# Swaps in a minibinder against a Streptomyces clavuligerus NUDIX hydrolase

The binder covered a patch of strands, flanking loops and a helix on the NUDIX hydrolase from Streptomyces clavuligerus, a surface where aromatic and small hydrophobic side chains lie among charged ones. All structures, and every verdict on binding, were computed rather than measured.

Target sequence: MLRTAPSAAVHPAAGFTASHRSPGRVTAVITRPGRGEVLLVARRGPGGALRWQLPTSGIRSGETAAAAARRAALDDTGVRVDPDVRLEHTGARAECRQIHMVCTVTAGVAYVPPGRGIADVAWVSPTALTAYLPRLCASLHRLLNPRPVPGLTP

Starting binder: MSEEKIKEFLKFLEKYKGLHTNIQNELLDIAENGTDEEKEKFFNNPKIMKKFKEEIKELSSIKPGTDEHAELNKKLHKEFMETKKKILS

In silico complex, binder last:
Amino acid sequence: MLRTAPSAAVHPAAGFTASHRSPGRVTAVITRPGRGEVLLVARRGPGGALRWQLPTSGIRSGETAAAAARRAALDDTGVRVDPDVRLEHTGARAECRQIHMVCTVTAGVAYVPPGRGIADVAWVSPTALTAYLPRLCASLHRLLNPRPVPGLTP
Amino acid sequence: MSEEKIKEFLKFLEKYKGLHTNIQNELLDIAENGTDEEKEKFFNNPKIMKKFKEEIKELSSIKPGTDEHAELNKKLHKEFMETKKKILS
Repeated sequence: MLRTAPSAAVHPAAGFTASHRSPGRVTAVITRPGRGEVLLVARRGPGGALRWQLPTSGIRSGETAAAAARRAALDDTGVRVDPDVRLEHTGARAECRQIHMVCTVTAGVAYVPPGRGIADVAWVSPTALTAYLPRLCASLHRLLNPRPVPGLTP
Repeated sequence: MSEEKIKEFLKFLEKYKGLHTNIQNELLDIAENGTDEEKEKFFNNPKIMKKFKEEIKELSSIKPGTDEHAELNKKLHKEFMETKKKILS
């Protein structure tokens, strides 16, 4: 069972309406137990260069955000996860407004599945994430990086 | 035994800021979840471990997010899986 803040799933967009029937998207923030690394995938961008991204998927009709995150992890990287925390409003940018599901890997070894448009995978230290994800939402970065108690840092 | 060699491998991995190579991930899986036979055949085999450590170093010298890194990572992972199948068969 997910431990999460009150879910946006109870708002009007949780059900089907014609103007909102494009299913939302989930971003899977996959972490490694005991190590804290975050799993990234490299996909080819419009100009042909590889770009690092968090795994993401559209949420299917009747599918929860947690189920979509579990599916995205498995389809894009081959790992099974427990979704643990749902994050909303991680920033003002469109990509930051997607549901982010923080997940922990429970099984499997990340690899590049054939035919999914993914060229590479990597586990990245939380302190190095901005080098890979220059548009990373600040609240997400803060969540993934332990911070000193305010007033005790130089 | 295997536990001592696994500790040495984990210390080797501390030199790297993340697990950018599929070989690292596969060896960690064996270290954490492997059978005693898998652990022994990999971590107590100095020739194989030297080879894999050199491959990890080679990949780590190539910038992640480039086609060069992605292609070599995929190639070496395929070779790792073939080696694993052979030594465990």

## Trial 1: G18→E/I23→A/E68→K

In the starting binder, loop residue G18 grazed target E37 and W123, while I23 and E68 made no lasting contact. Introduced into the binder, these swaps gave a predicted affinity that was severely compromised. No reliable pose emerged, and the sparse original contacts did not explain the loss.

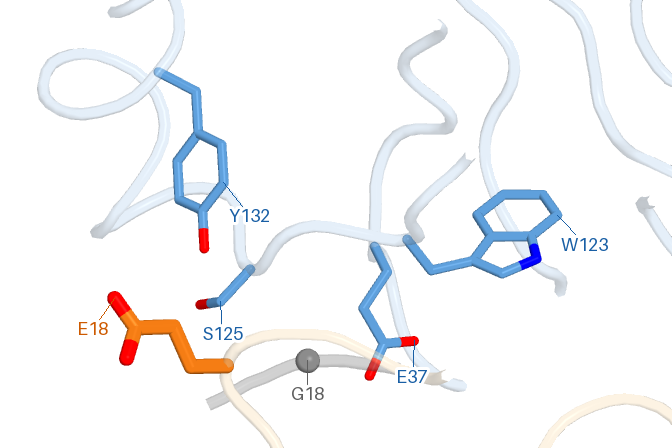
G18→E overlaid on the earlier pose, with the old side chain gray, the new one orange and target E37, W123, S125 and Y132 blue. In every panel, a dashed line is a polar contact in that particular model; only those that persist from model to model count as bonds in the text.

## Trial 2: P64→I/H69→I/N73→Y

The binder's loop residue P64 brushed target W52 and Y132; H69 and N73, on helix 5, both hydrogen-bonded to target D120. Against the target, the swaps made for a much worse predicted binder. It could not be placed with confidence, plausibly because the D120 carboxylate lost both partners.

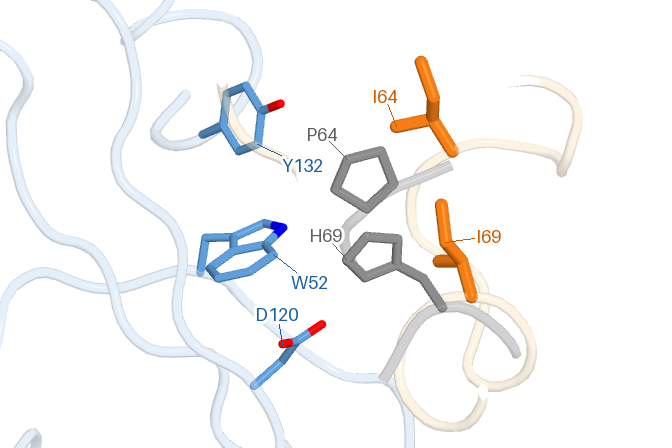
P64→I/H69→I overlaid on the earlier pose, with target W52, D120 and Y132.

## Trial 3: P64→M/G65→Y/H77→L

All three binder residues made only glancing contact: P64 with target W52 and Y132, G65 with L50 and W52, and H77 with Y111. After the swaps, the binder showed a large loss in computed affinity relative to the running best. Its pose was uncertain. Proline and glycine may have been shaping the loop before helix 5.

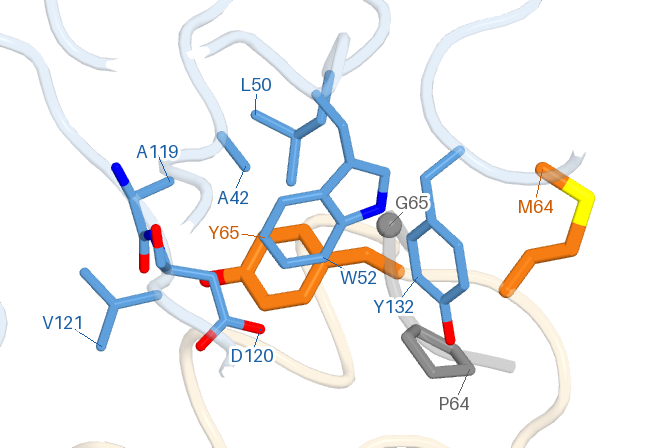
G65→Y/P64→M overlaid on the earlier pose, with target L50, W52 and Y132.

## Trial 4: L19→P/N25→Q/D29→K

Binder L19 lay against target R32 and W123, pairing backbones with the latter. On helix 2, N25 skimmed target R32, V109, A110 and W123, and D29 rested on V109. The variant showed far poorer modelled binding.

The binder shifted, putting P19 against target A110, V121 and W123, with Q25 on Y111 and K29 just reaching it. Hydrogen bonds formed from binder N22 to target V112 and from G65 to D120, but those from H20 to Y132 and N73 to D120 disappeared. Proline lacks an amide hydrogen, which may have undone the backbone pairing.

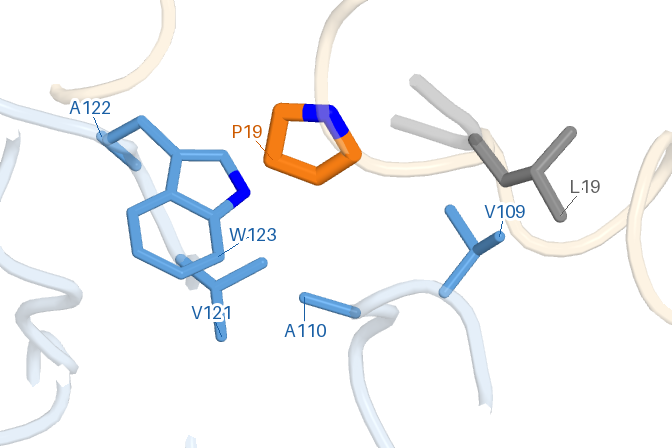
L19→P with target A110, V121 and W123, the old binder overlaid on the new pose.

## Trial 5: N22→Y/L28→M/N73→F

Binder N22 lightly touched target A110 and V121, L28 grazed R32, and N73 hydrogen-bonded to D120. Once introduced, the swaps left predicted affinity badly weakened. No dependable pose was found. Phenylalanine cannot replace the bond to D120, and the new rings may have been too bulky.

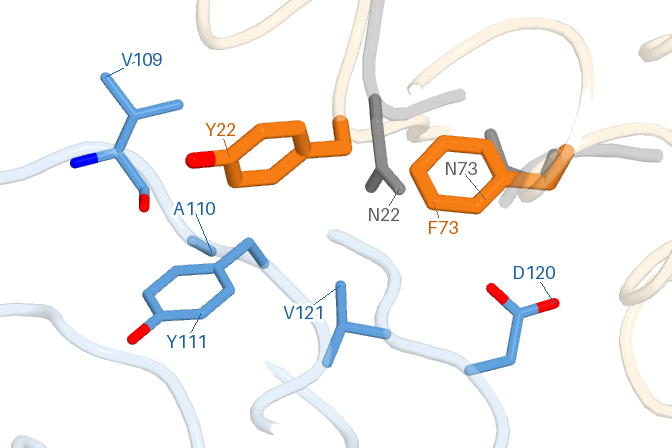
N22→Y/N73→F overlaid on the earlier pose, with target A110, Y111, D120 and V121.

## Trial 6: E26→F/L28→D/D67→L

Binder E26 leaned on target V109, L28 brushed R32, and D67 formed a salt bridge with R44. The swaps made for a far worse binder in the prediction. Its placement was unresolved, and removing the charge opposite R44 was one likely cost.

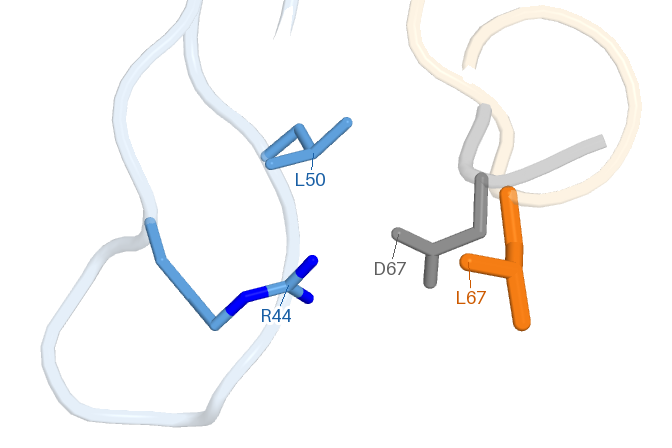
D67→L overlaid on the earlier pose, with target R44 and L50.

## Trial 7: N22→L/I23→A/L28→I

On the binder's helix 2, N22 just reached target A110 and V121, L28 skimmed R32, and I23 had no stable partner. After the swaps, the binder showed a gain in predicted affinity over the running best, and all three were carried forward.

L22 settled against target Y111 and I28 against R35, while A23 made no lasting contact. Binder G18 gained a backbone hydrogen bond with target S125, and L19 left R32 and W123 for A122 and V124. Leucine probably suited the aromatic surface better than asparagine, though no swap was tested alone.

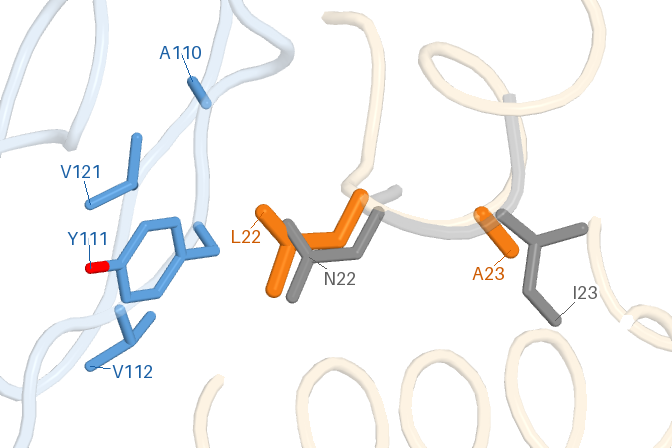
N22→L/I23→A with target A110, Y111, V112 and V121.

## Trial 8: G18→V/I28→W/H69→T

In the new running best, G18 paired backbones with target S125, I28 lay on R35, and H69 hydrogen-bonded to D120. The variant showed much poorer computed binding. It had no trustworthy pose. Threonine may have been too short to reach D120, and branched valine may have strained the loop.

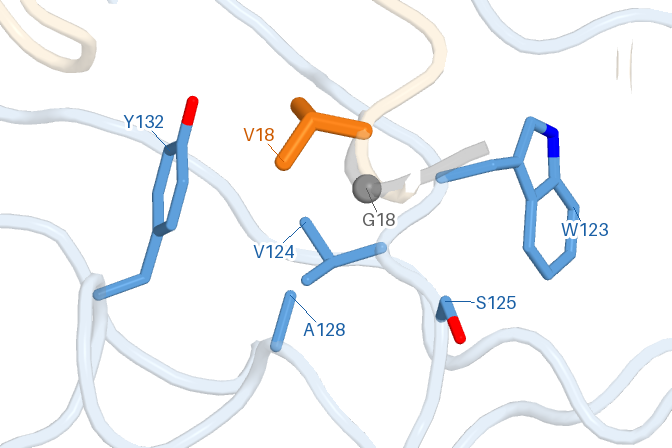
G18→V with target W123, S125, A128 and Y132.

## Trial 9: D29→I/A70→L/K74→G

Binder D29 rested on target V109, A70 on A119 and D120, and K74 on V112. Together the swaps gave a sharply reduced predicted affinity. The complex could not be modelled reliably. Leucine may have crowded a space sized for alanine, while glycine removed a contacting side chain and could have loosened helix 5.

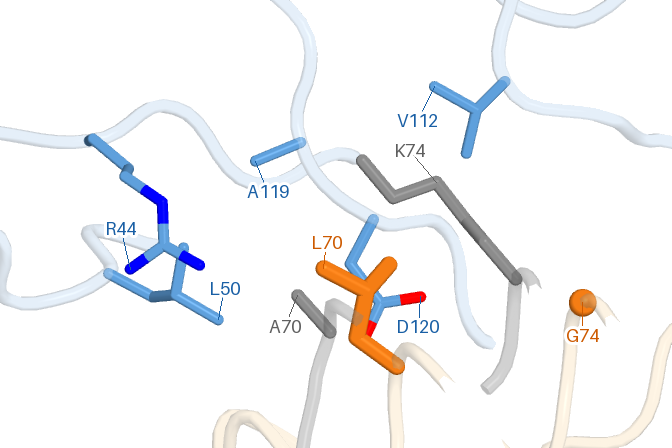
A70→L/K74→G with target V112, A119 and D120.

## Trial 10: H69→Y/A70→D/K74→Y

Along helix 5, binder H69 bonded to target D120, A70 sat against A119 and D120, and K74 met V112. These swaps made for a much worse modelled binder. No convincing pose remained, perhaps because D70 would bring a negative charge up against target D120.

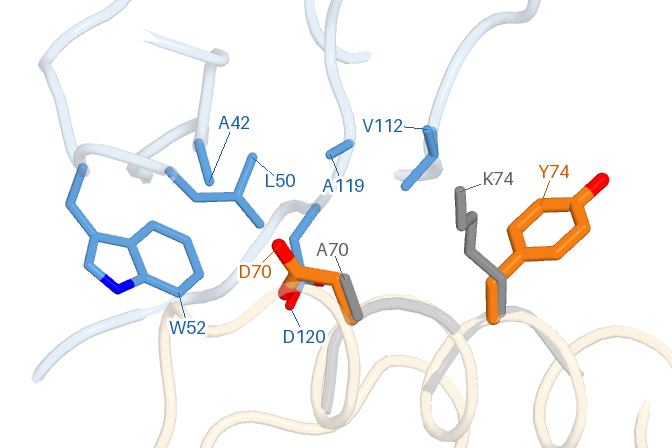
K74→Y/A70→D overlaid on the earlier pose, with target V112, A119 and D120.

## Trial 11: E26→K/E32→R/D67→E

Binder E26 contacted target V109, while binder E32 and D67 formed salt bridges with target R35 and R44, respectively. After the swaps, expected affinity fell far below that of the running best. The new contacts were uncertain. An arginine facing R35 would likely be repelled, and the milder D67→E could not be judged separately.

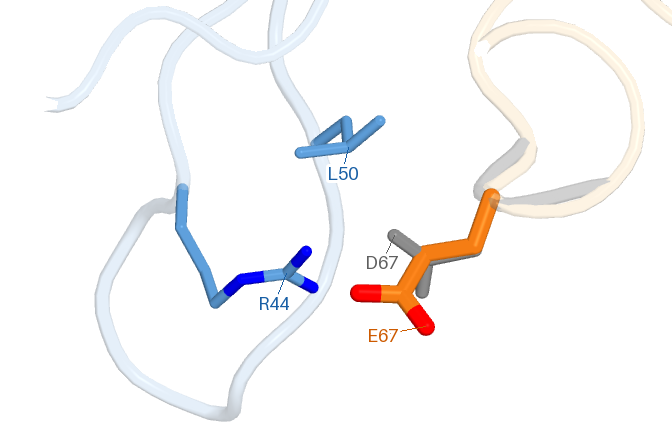
D67→E overlaid on the earlier pose, with target R44 and L50.

## Trial 12: P64→V/G65→L/T66→Y

Binder P64 nestled against target W52 and Y132, G65 brushed L50 and W52, and T66 grazed L50. The variant showed far poorer predicted binding. It found no well-defined pose. As in trial 3, losing both proline and glycine may have reshaped the loop.

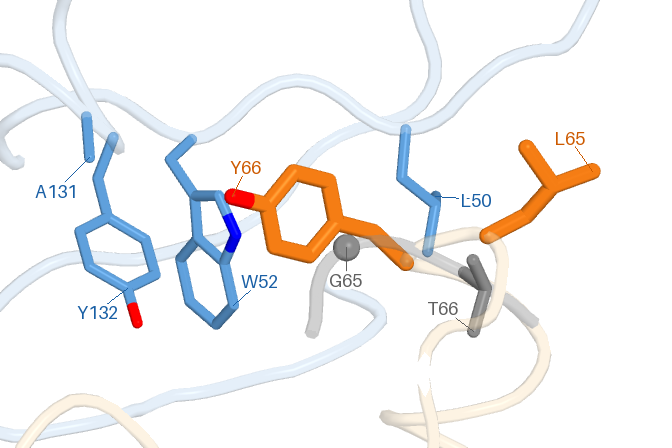
T66→Y/G65→L overlaid on the earlier pose, with target L50, W52 and Y132.

## Trial 13: L22→K/T66→S/A70→E

Binder L22 lay against target Y111, T66 skimmed L50, and A70 sat on A119 and D120. Introduced into the running best, the swaps greatly compromised computed affinity. The pose was unreliable. Two nonpolar contact residues had become charged, and E70, like D70 earlier, may have repelled target D120.

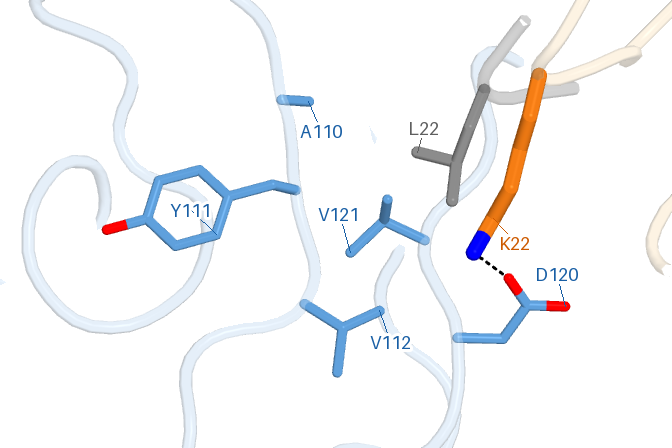
L22→K with target A110, Y111, V112 and V121.

## Trial 14: L10→K/G18→E/I48→V

Binder G18 shared a backbone hydrogen bond with target S125; L10 on helix 1 and I48 on helix 4 had no persistent target contact. The swaps made for a better predicted binder, which became the running best.

E18 kept the backbone bond, lay against target A128 and Y132, and hydrogen-bonded to Y132. Binder N25 gained a hydrogen bond to target W123 and N73 one to the V121 backbone, while H20 lost one to E37. K10 and V48 stayed out of steady contact, making E18 the likeliest, though unproven, contributor. G18→E and I23→A were now both present, so the loss in trial 1 may have reflected E68→K or the different surrounding sequence.

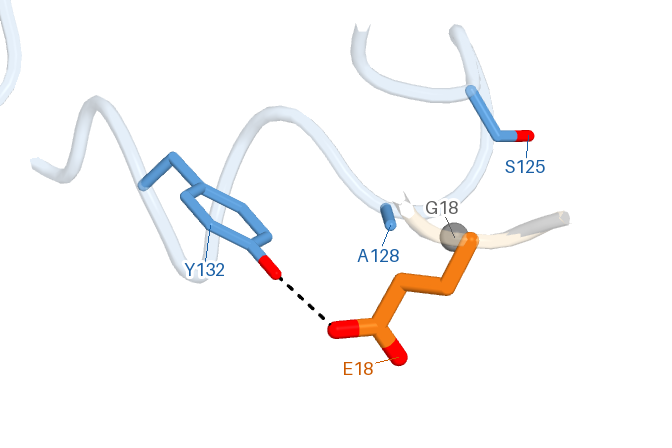
G18→E with target S125, A128 and Y132.

## Trial 15: K17→R/L19→F/D67→A

Binder K17 grazed target S125, L19 fitted against A122, V124 and Y132, and D67 paired with R44. After the swaps, the binder showed a large predicted loss in affinity relative to the running best. It could not be positioned reliably. Alanine cannot form the salt bridge, and phenylalanine may have overfilled the leucine's site.

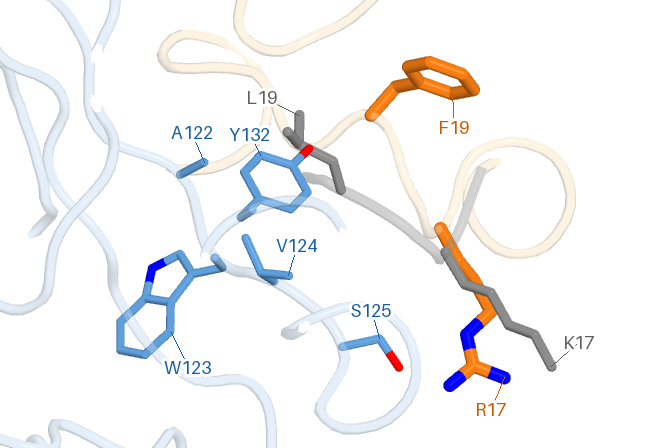
L19→F/K17→R with target A122, V124, S125 and Y132.

## What the predictions favored

The best design came from trial 14 and carried L10→K/G18→E/N22→L/I23→A/L28→I/I48→V. It was predicted to bind far better than the start, with a confidently modelled interface.

Final binder: MSEEKIKEFKKFLEKYKELHTLAQNELIDIAENGTDEEKEKFFNNPKVMKKFKEEIKELSSIKPGTDEHAELNKKLHKEFMETKKKILS

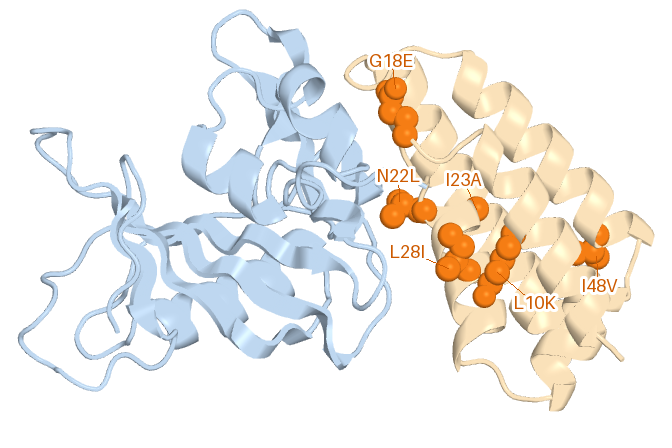
The final complex, with the target pale blue, the binder pale orange and side chains that differ from the start as orange spheres.

The predictions favored a binder loop that paired backbones with target W123 and S125, with glutamate at 18 reaching Y132 and leucine at 19 covering A122 and V124. On helix 2, they favored leucine at 22 against target A110, Y111 and V121, asparagine at 25 bonding to R32 and W123, and E26 and D29 beside V109.

Further along the binder, P64 met target W52 and Y132, and acidic D67 paired with R44. Hydrogen-bonding H69 and N73 and a small A70 surrounded target D120, while K74 and H77 covered V112 and Y111.

The predictions disfavored bulk or negative charge at binder position 70, removing the partners of target D120 or R44, replacing the binder's P64 and G65, and proline or phenylalanine at 19. Each caution was inferred from swaps made in combination.